Reshaping a nanobody interface against ScmC

The starting design was a 115-residue nanobody that sat against a largely helical patch of ScmC, a SynChlorMet cassette protein from Ruminococcus. All structures here were modeled, so every effect on binding is a prediction rather than a measurement.

Target sequence, possibly a single domain of the protein: MPKYLIADFIVEIEPKFDYLKKLCEPFLYEGERSADFSAIPSASYLNSLLSRMVEGSTIDEAEEFATASIFNRKIIHRGAMLVHSSALVFDGKAYLFSADSGVGKSTHTKMWLKRFGSKAHILNDDKPVVKIKNGVPLCCGTPFDGGSGIADNETVPIGAIIFIERSDDNFVTVPDTKEIVQRLYKSTVKFVNKSDGMSLLSNLDNLIRHTKFYVLHCNTDDSAVDVAYNNIIKNCK

Starting nanobody: QLQLVESGGGLVQAGGSMRLSCAASRNVFFFYLGWHRQAPGKQRELVAKILLRYPKYADSVKGRFTISRDNTKNTVYLQMNSLKVEDTAVYYCAAEDVFTGEVYWGQGTQVTVSS

Backbone model:
């Protein structure tokens, strides 16, 4: 059974299709530690999931989604969670840009790459892990890149989590606890039982306590990057 | 569909303490849970509310009242210390769903602080 090192977890994953096989290759673990858990969807689950996905979806895409979902449900009980985001690394810190579907989180991070060149890179463009270690929020790369081809096996301290909202004007606000809970819940797996809900609640509480949060209200103009830089990035040093 | 069952309340002397409890009929993990009060002839006002472990208090009760929650029991508590005559009111439990904004109310319990 293949084992993979993802966010310091040893995970059994048995990729059946080429897409997930390729995504997992950089995470292959050949050491002696036993697996912490398995993330292996059943064939019946994959077929059921595919039937409910957008028309034209492939079994390869269903496998990635199902594997990421099982992985997330396991790690929420271990002090970690996936956050649907584009994780930008700038000046040694990760900045996670999270948005509702269709708002363009990757568009914003690509604009950052243009603006800052080699000073910036993308750690993971879909489902990085966030966790707290010794009071420090960390962002970890995963195989789950959402088809972007952009995922690195590295761990970087978080500078901030930024929620993107469409607006005619470019400006930054600081969300309150209610808004953070609403937005983070949308960006990760929903609980299906009481135990999952309790673990997710604990993760959200710890993340809110140790992480800076912003809402970037923006349009598609290049000046949105300058607004985020001047009001978020410069303040996180 | 969400029921709130309050307990506590009653008569207490000024300077005394009292604890209110409110149990919800189902899980309230992502609800603001809290307490409002209404004194005779006044409008209902927020006393305290809590989301996750992050409480908010009215200025008039800071340092004297403590709100807490036990999510395994779907219960919110209000510990009231150093009670004053002006704390006399009907206290209502409230639960606000953070996703829909819908607010559910308890029946209220009388707290009377005598001098």
């Amino acid at each position: 059974m293949p084992k993979y090192l993802i966010a310091d977890f040893i995970v059994e994953i048995e990729p059946k299709f080429d897409y997930l096989k390729k995504l997992c290759e950089p995470f292959l673990y050949e050491g002696e530690r036993s697996a912490d858990f398995s993330a292996i969807p059943s064939a019946s689950y994959l077929n059921s999931l595919l039937s409910r996905m957008v028309e034209g979806s492939t079994i390869d895409e269903a496998e990635e989604f199902a594997t990421a979902s099982i992985f997330n449900r396991k790690i929420i009980h271990r002090g970690a969670m996936l956050v649907h985001s584009s994780a930008l690394v700038f000046d040694g810190k990760a900045y996670l840009f999270s948005a509702d579907s269709g708002v363009g989180k990757s568009t914003h991070t690509k604009m950052w790459l243009k603006r800052f060149g080699s000073k910036a890179h993308i750690l993971n463009d879909d489902k990085p892990v966030v966790k707290i270690k010794n009071g420090v929020p960390l962002c970890c790369g995963t195989p789950f890149d959402g088809g972007s081809g952009i995922a690195d096996n590295e761990t970087v301290p978080i500078g901030a989590i930024i929620f993107i909202e469409r607006s005619d004007d470019n400006f930054v606000t600081v969300p309150d606890t209610k808004e953070i809970v609403q937005r983070l819940y949308k960006s990760t797996v929903k609980f299906v039982n009481k135990s999952d809900g309790m673990s997710l609640l604990s993760n959200l509480d710890n993340l809110i306590r140790h992480t800076k949060f912003y809402v970037l209200h923006c349009n598609t103009d290049d000046s949105a990057v300058d607004v985020a830089y001047n009001n978020i990035i410069k303040n996180c040093k | 569909q969400l029921q709130l069952v309050e307990s506590g309340g009653g008569l207490v002397q000024a300077g005394g303490s009292m604890r209110l409890s409110c149990a919800a009929s189902r899980n309230v993990f992502f609800f603001y849970l809290g307490w409002h009060r209404q004194a005779p002839g006044k409008q209902r006002e927020l006393v305290a509310k809590i989301l996750l472990r992050y409480p908010k208090y009215a200025d008039s009760v800071k340092g004297r009242f403590t709100i807490s929650r036990d999510n395994t029991k779907n219960t919110v508590y209000l510990q009231m210390n150093s009670l004053k005559v002006e704390d006399t009111a009907v206290y209502y439990c409230a639960a606000e769903d953070v996703f829909t904004g819908e607010v559910y109310w308890g029946q209220g319990t009388q707290v009377t602080v005598s001098s």

Residues are numbered sequentially along each chain, not by an antibody scheme. In CDR1, Phe29 lay against the target's Phe191, Lys194, Gly197 and Met198, while Phe30 met its Val181, Tyr185, Phe191, Leu200, Leu201 and Leu204. In CDR2, Leu52 shared this hydrophobic surface, and Arg53 and Tyr54 reached the target's Asp205 and Arg209. The binder's Tyr32, Leu51, Glu96 and Val98 gathered around target Lys178, and Phe99 of CDR3 rested on target Gln182 and Tyr185. Framework residues Asn71 and Thr72 also touched the target.

Each candidate was made from the best design so far, called the parent, and compared with it.

The first candidate combined F29M in CDR1 with Y54N in CDR2 and ranked worse. In the parent, Phe29 had covered the surface around target Gly197, and Tyr54 had lain against target Thr177 and Ile208 while hydrogen bonding to Asp205 and the backbone of Arg209. The candidate could not be placed reliably. Removing two aromatic rings may have cost packing, but neither swap could be blamed alone.

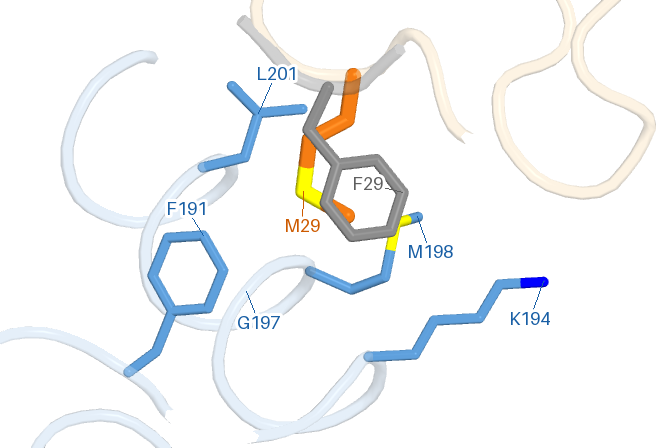
F29M near target Phe191, Lys194, Gly197, Met198 and Leu201, with the old side chain in gray, the new one in orange and target residues in blue. In every panel, a dashed line is a polar contact in that particular model; the text counts only contacts that most of the models share.

The neighboring CDR2 swaps L52V and R53L together ranked far worse. Leu52 had touched target Val181 and Leu201, and Arg53 had formed a salt bridge with target Asp205, although close to the like charge of Arg209. No dependable binding arrangement emerged. Valine has less reach than leucine, and leucine offers charged partners no polar group, so either change could have contributed.

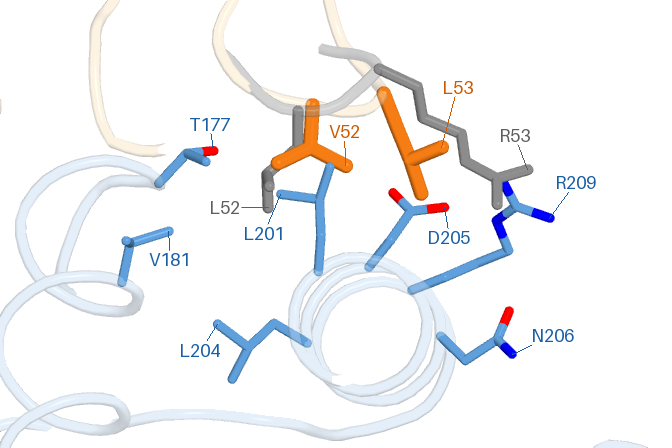
L52V and R53L, laid onto the parent's pose, near target Val181, Leu201, Asp205 and Arg209.

For E96K in CDR3, the predicted effect was strongly negative. Glu96 had made a salt bridge with target Lys178, and the swap reversed its charge. The new contacts were uncertain, but repulsion between the two lysines was a plausible cause.

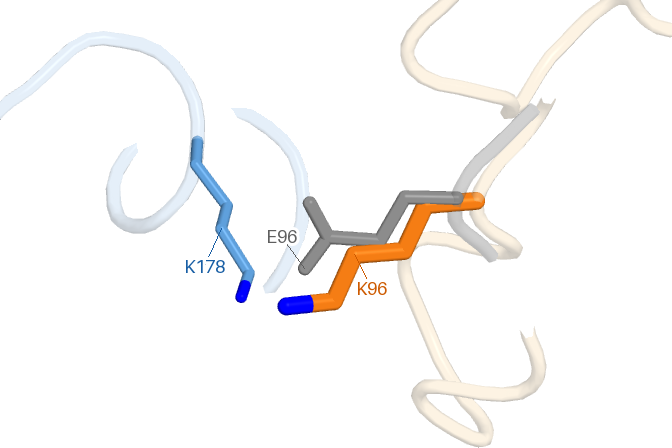
E96K beside target Lys178.

A candidate pairing Y54F in CDR2 with V98I in CDR3 ranked better. Phe54 gave up the tyrosine's hydrogen bonds but lay against target Thr177, Asp205 and Ile208. Ile98 kept the valine's contact with target Lys178 and its backbone hydrogen bond to Gln182, and, being one carbon larger, added packing against Val181 and Gln182. Elsewhere, packing lapsed between Phe29 and target Lys194 and between Arg53 and target Arg209. A better nonpolar fit probably outweighed these losses, though this comparison could not divide the credit. Both swaps were carried forward.

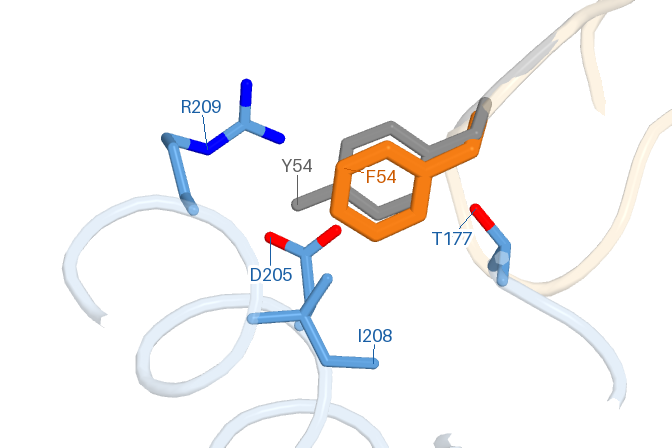
Y54F among target Thr177, Asp205, Ile208 and Arg209.

The CDR1 swap F29Y was expected to hurt. In this parent, Phe29 touched target Phe191, Gly197, Met198 and Leu201, whereas tyrosine kept only Gly197 and Met198. The binder's Phe30 also lost target Phe191, and Thr72 lost both its hydrogen bond to target Lys194 and its contact with Met198. The added hydroxyl apparently fitted this mostly nonpolar site poorly and disturbed its neighbors.

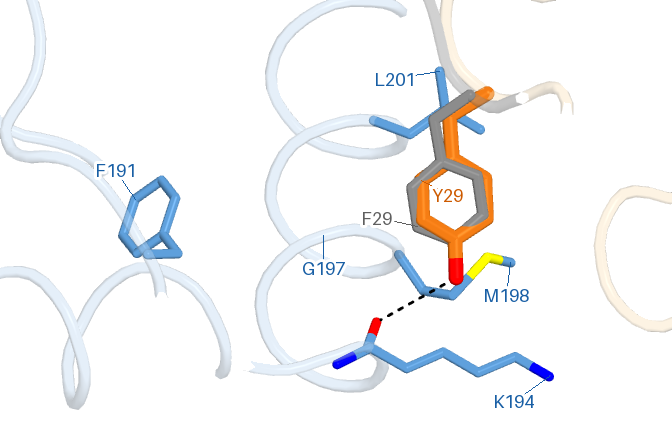
F29Y near target Phe191, Lys194, Gly197, Met198 and Leu201.

With Y32A in CDR1 and L51P in CDR2, the next candidate ranked far worse. Both original side chains had leaned on target Lys178, and Leu51 had also met Thr177. Modeling gave no trustworthy placement for the candidate. Alanine removes a broad ring, and proline restricts the backbone, so lost packing, a distorted loop or both may have been responsible.

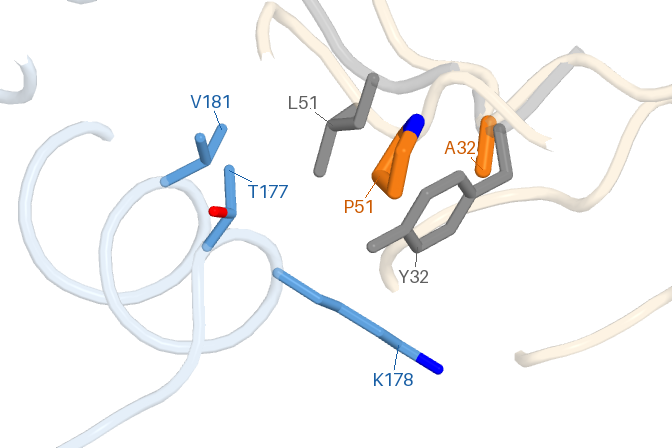
Y32A and L51P, laid onto the parent's pose, near target Thr177, Lys178 and Val181.

E96A in CDR3 had a positive predicted effect. The salt bridge to target Lys178 disappeared, and alanine made no lasting contact in its place. Elsewhere, Phe29 regained target Lys194, and Leu52 gained target Asp205. The local contacts did not explain the improvement. One possibility was that the salt bridge had not repaid the cost of drawing glutamate out of water. A small neutral residue would avoid that cost as well as the repulsion suspected with lysine. Ala96 became part of the parent.

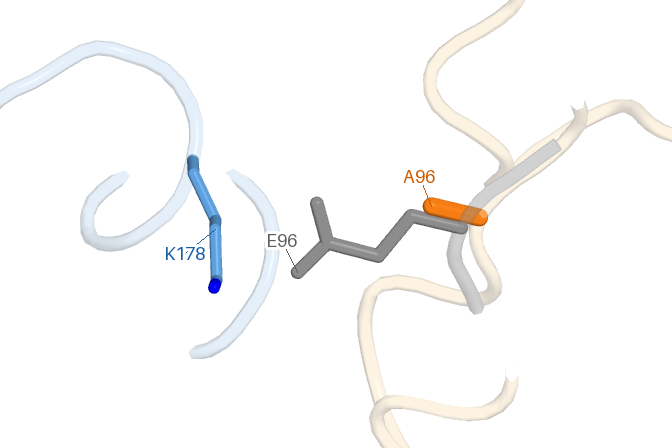
E96A beside target Lys178.

The candidate carrying F29N in CDR1 ranked worse. Phe29 had spanned target Lys194, Gly197, Met198 and Leu201, but asparagine reached only Leu201. The backbone hydrogen bond from the binder's Thr72 to target Lys194 was lost too. A short polar amide seemed unable to cover the surface that the ring had occupied.

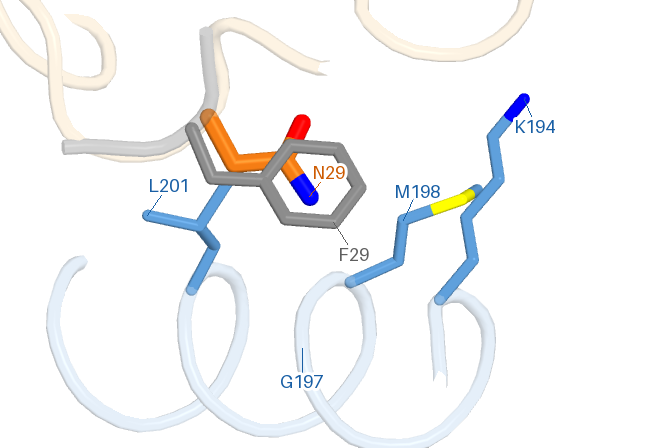
F29N near target Lys194, Gly197, Met198 and Leu201.

Y32E, also in CDR1, was expected to hurt. Tyr32 had rested against target Lys178, while glutamate found no stable partner despite its complementary charge. Contacts of Leu52 with target Asp205 and of Thr72 with target Met198 also vanished. Lysine has a long hydrocarbon stem, and a ring lying against it was probably more useful here than a nearby negative charge.

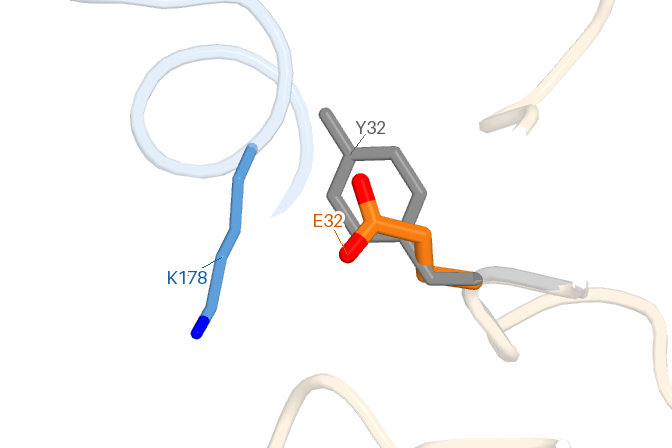
Y32E beside target Lys178.

In CDR2, R53S was expected to help. By this stage, Arg53 made only a hydrogen bond from its backbone to target Arg209. Serine formed a backbone hydrogen bond to target Asp205, along with further hydrogen bonds to Asp205 and Arg209. A small hydroxyl that can both donate and accept likely suited this oppositely charged pair, without bringing another positive charge near Arg209. This candidate became the parent.

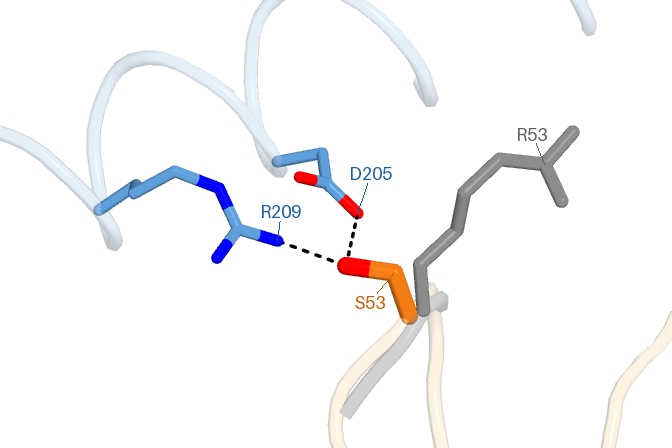
R53S beside target Asp205 and Arg209.

The predicted effect of L51F in CDR2 was negative. Phenylalanine retained the leucine's contacts with target Thr177 and Lys178 and added Val181. However, the binder's Leu52 lost Val181, and both Leu52 and Phe30 lost target Leu204. The larger ring appeared to gain its contact by displacing neighbors from the hydrophobic patch.

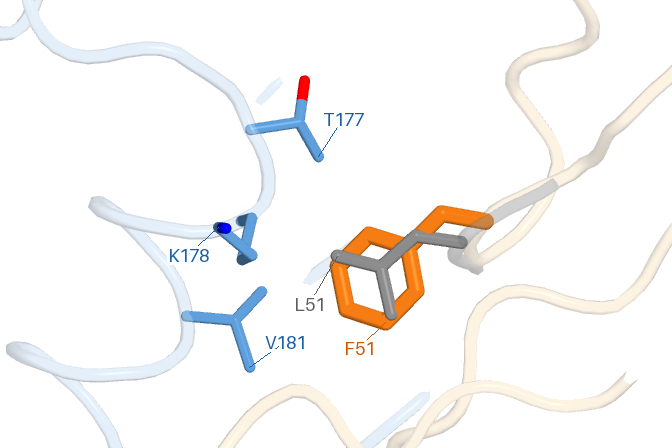
L51F near target Thr177, Lys178 and Val181.

Combining F54Y in CDR2 with I98W in CDR3 gave a candidate that ranked far worse. Phe54 had touched target Thr177, Asp205, Ile208 and Arg209, and Ile98 had fitted against target Lys178, Val181 and Gln182. The new side chains could not be located with confidence. Tryptophan may have been too bulky for the isoleucine's space, but this result alone could not separate its effect from that of the restored hydroxyl.

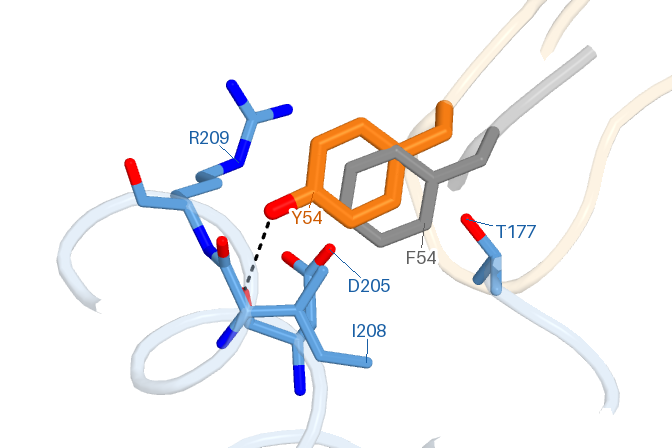
F54Y among target Thr177, Asp205, Ile208 and Arg209.

F29M in CDR1 and S53R in CDR2 were together expected to hurt greatly. Methionine kept target Gly197, Met198 and Leu201 but lost Lys194. Arginine rested on target Asp205 without the serine's hydrogen bonds and put its positive charge near Arg209. In addition, Phe30 lost target Leu204, and Thr72 lost its hydrogen bond to target Lys194. Poorer packing and charge repulsion may both have mattered.

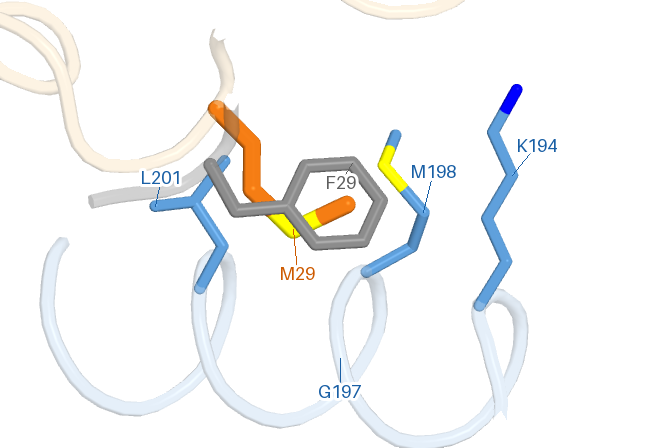
F29M near target Lys194, Gly197, Met198 and Leu201.

The CDR2 swap L52F ranked worse. The ring kept the leucine's contacts with target Val181, Leu201, Leu204 and Asp205 and extended to Ile208. Meanwhile, Phe30 lost target Leu201, Asn71 lost target Met198, and Thr72 lost its bond to target Lys194. As at position 51, extra bulk seemed to buy a local contact at the expense of the wider fit.

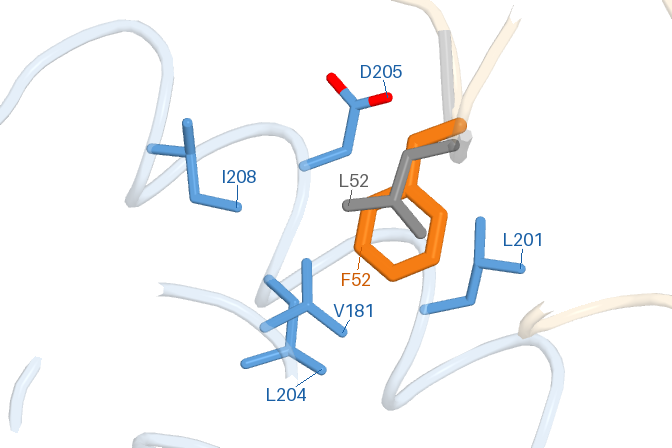
L52F among target Val181, Leu201, Leu204, Asp205 and Ile208.

On its own, F54Y in CDR2 had a negative predicted effect. Tyrosine added hydrogen bonds to target Asp205 but lost the phenylalanine's packing against Arg209, and the binder's Ser53 lost its backbone bond to Asp205. The hydroxyl may have drawn the ring into a less favorable position. This result supported phenylalanine at position 54, and because the setback was smaller than with F54Y and I98W together, it also suggested that tryptophan had added harm.

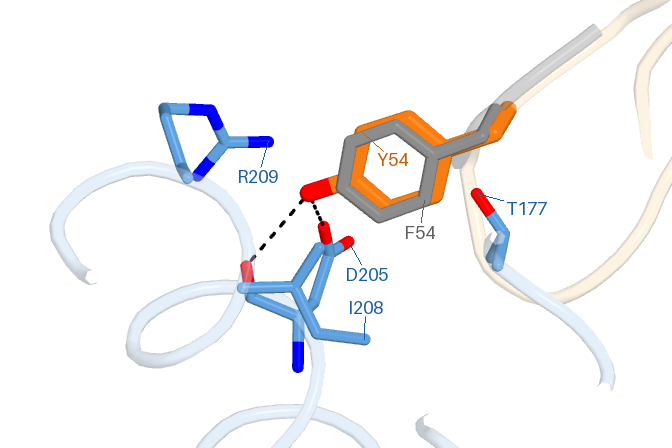
F54Y near target Thr177, Asp205, Ile208 and Arg209.

With S53K in CDR2, the candidate ranked worse. Lysine lay against target Asp205 and made a backbone hydrogen bond to Arg209, but did not reproduce the serine's hydrogen bonds to both. As with arginine, a long positive side chain appeared to suit this site less well than a short neutral one.

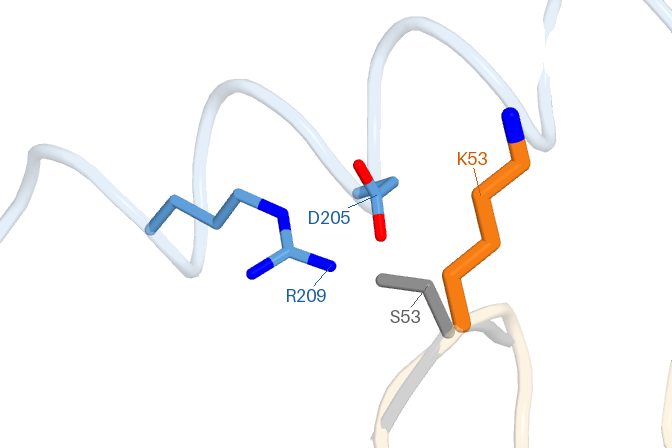
S53K beside target Asp205 and Arg209.

The best design overall carried R53S, Y54F, E96A and V98I. It ranked far better than the starting design, and its interface was modeled with confidence.

Final nanobody: QLQLVESGGGLVQAGGSMRLSCAASRNVFFFYLGWHRQAPGKQRELVAKILLSFPKYADSVKGRFTISRDNTKNTVYLQMNSLKVEDTAVYYCAAADIFTGEVYWGQGTQVTVSS

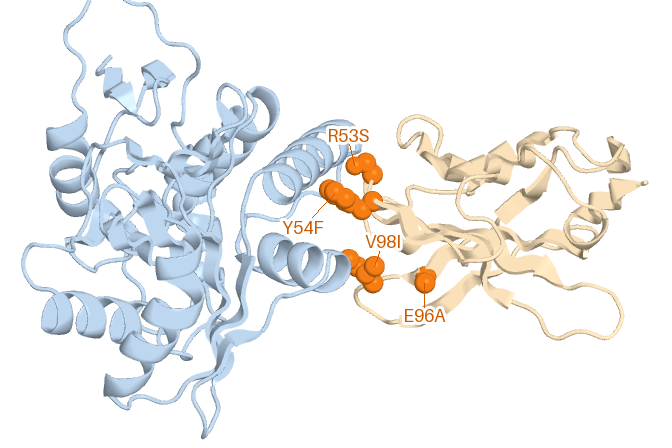
The whole final complex, with the target in pale blue, the binder in pale orange and the side chains changed by R53S, Y54F, E96A and V98I as orange spheres.

Against this target, the predictions favored closely fitted hydrophobic side chains over the surface formed by its Val181, Met198, Leu201 and Leu204. The binder's Phe29, Phe30 and Leu52 covered that patch, with Leu51 and Phe54 alongside. Phenylalanine was preferred to tyrosine at positions 29 and 54, and leucine to phenylalanine at 51 and 52. Phe30, Phe99 and the framework's Asn71 and Thr72 stayed at the interface but were never varied, so their preferences remained untested.

Around target Lys178, the predictions favored packing by Tyr32, Leu51 and Ile98, although isoleucine was only introduced alongside another swap. At binder position 96, they preferred alanine to glutamate or lysine. Beside target Asp205 and Arg209, they favored a small hydrogen-bonding serine at position 53. They weighed against positive charge at 53 or 96, polar replacements for the packing rings, and added bulk that gained a contact while loosening its neighbors.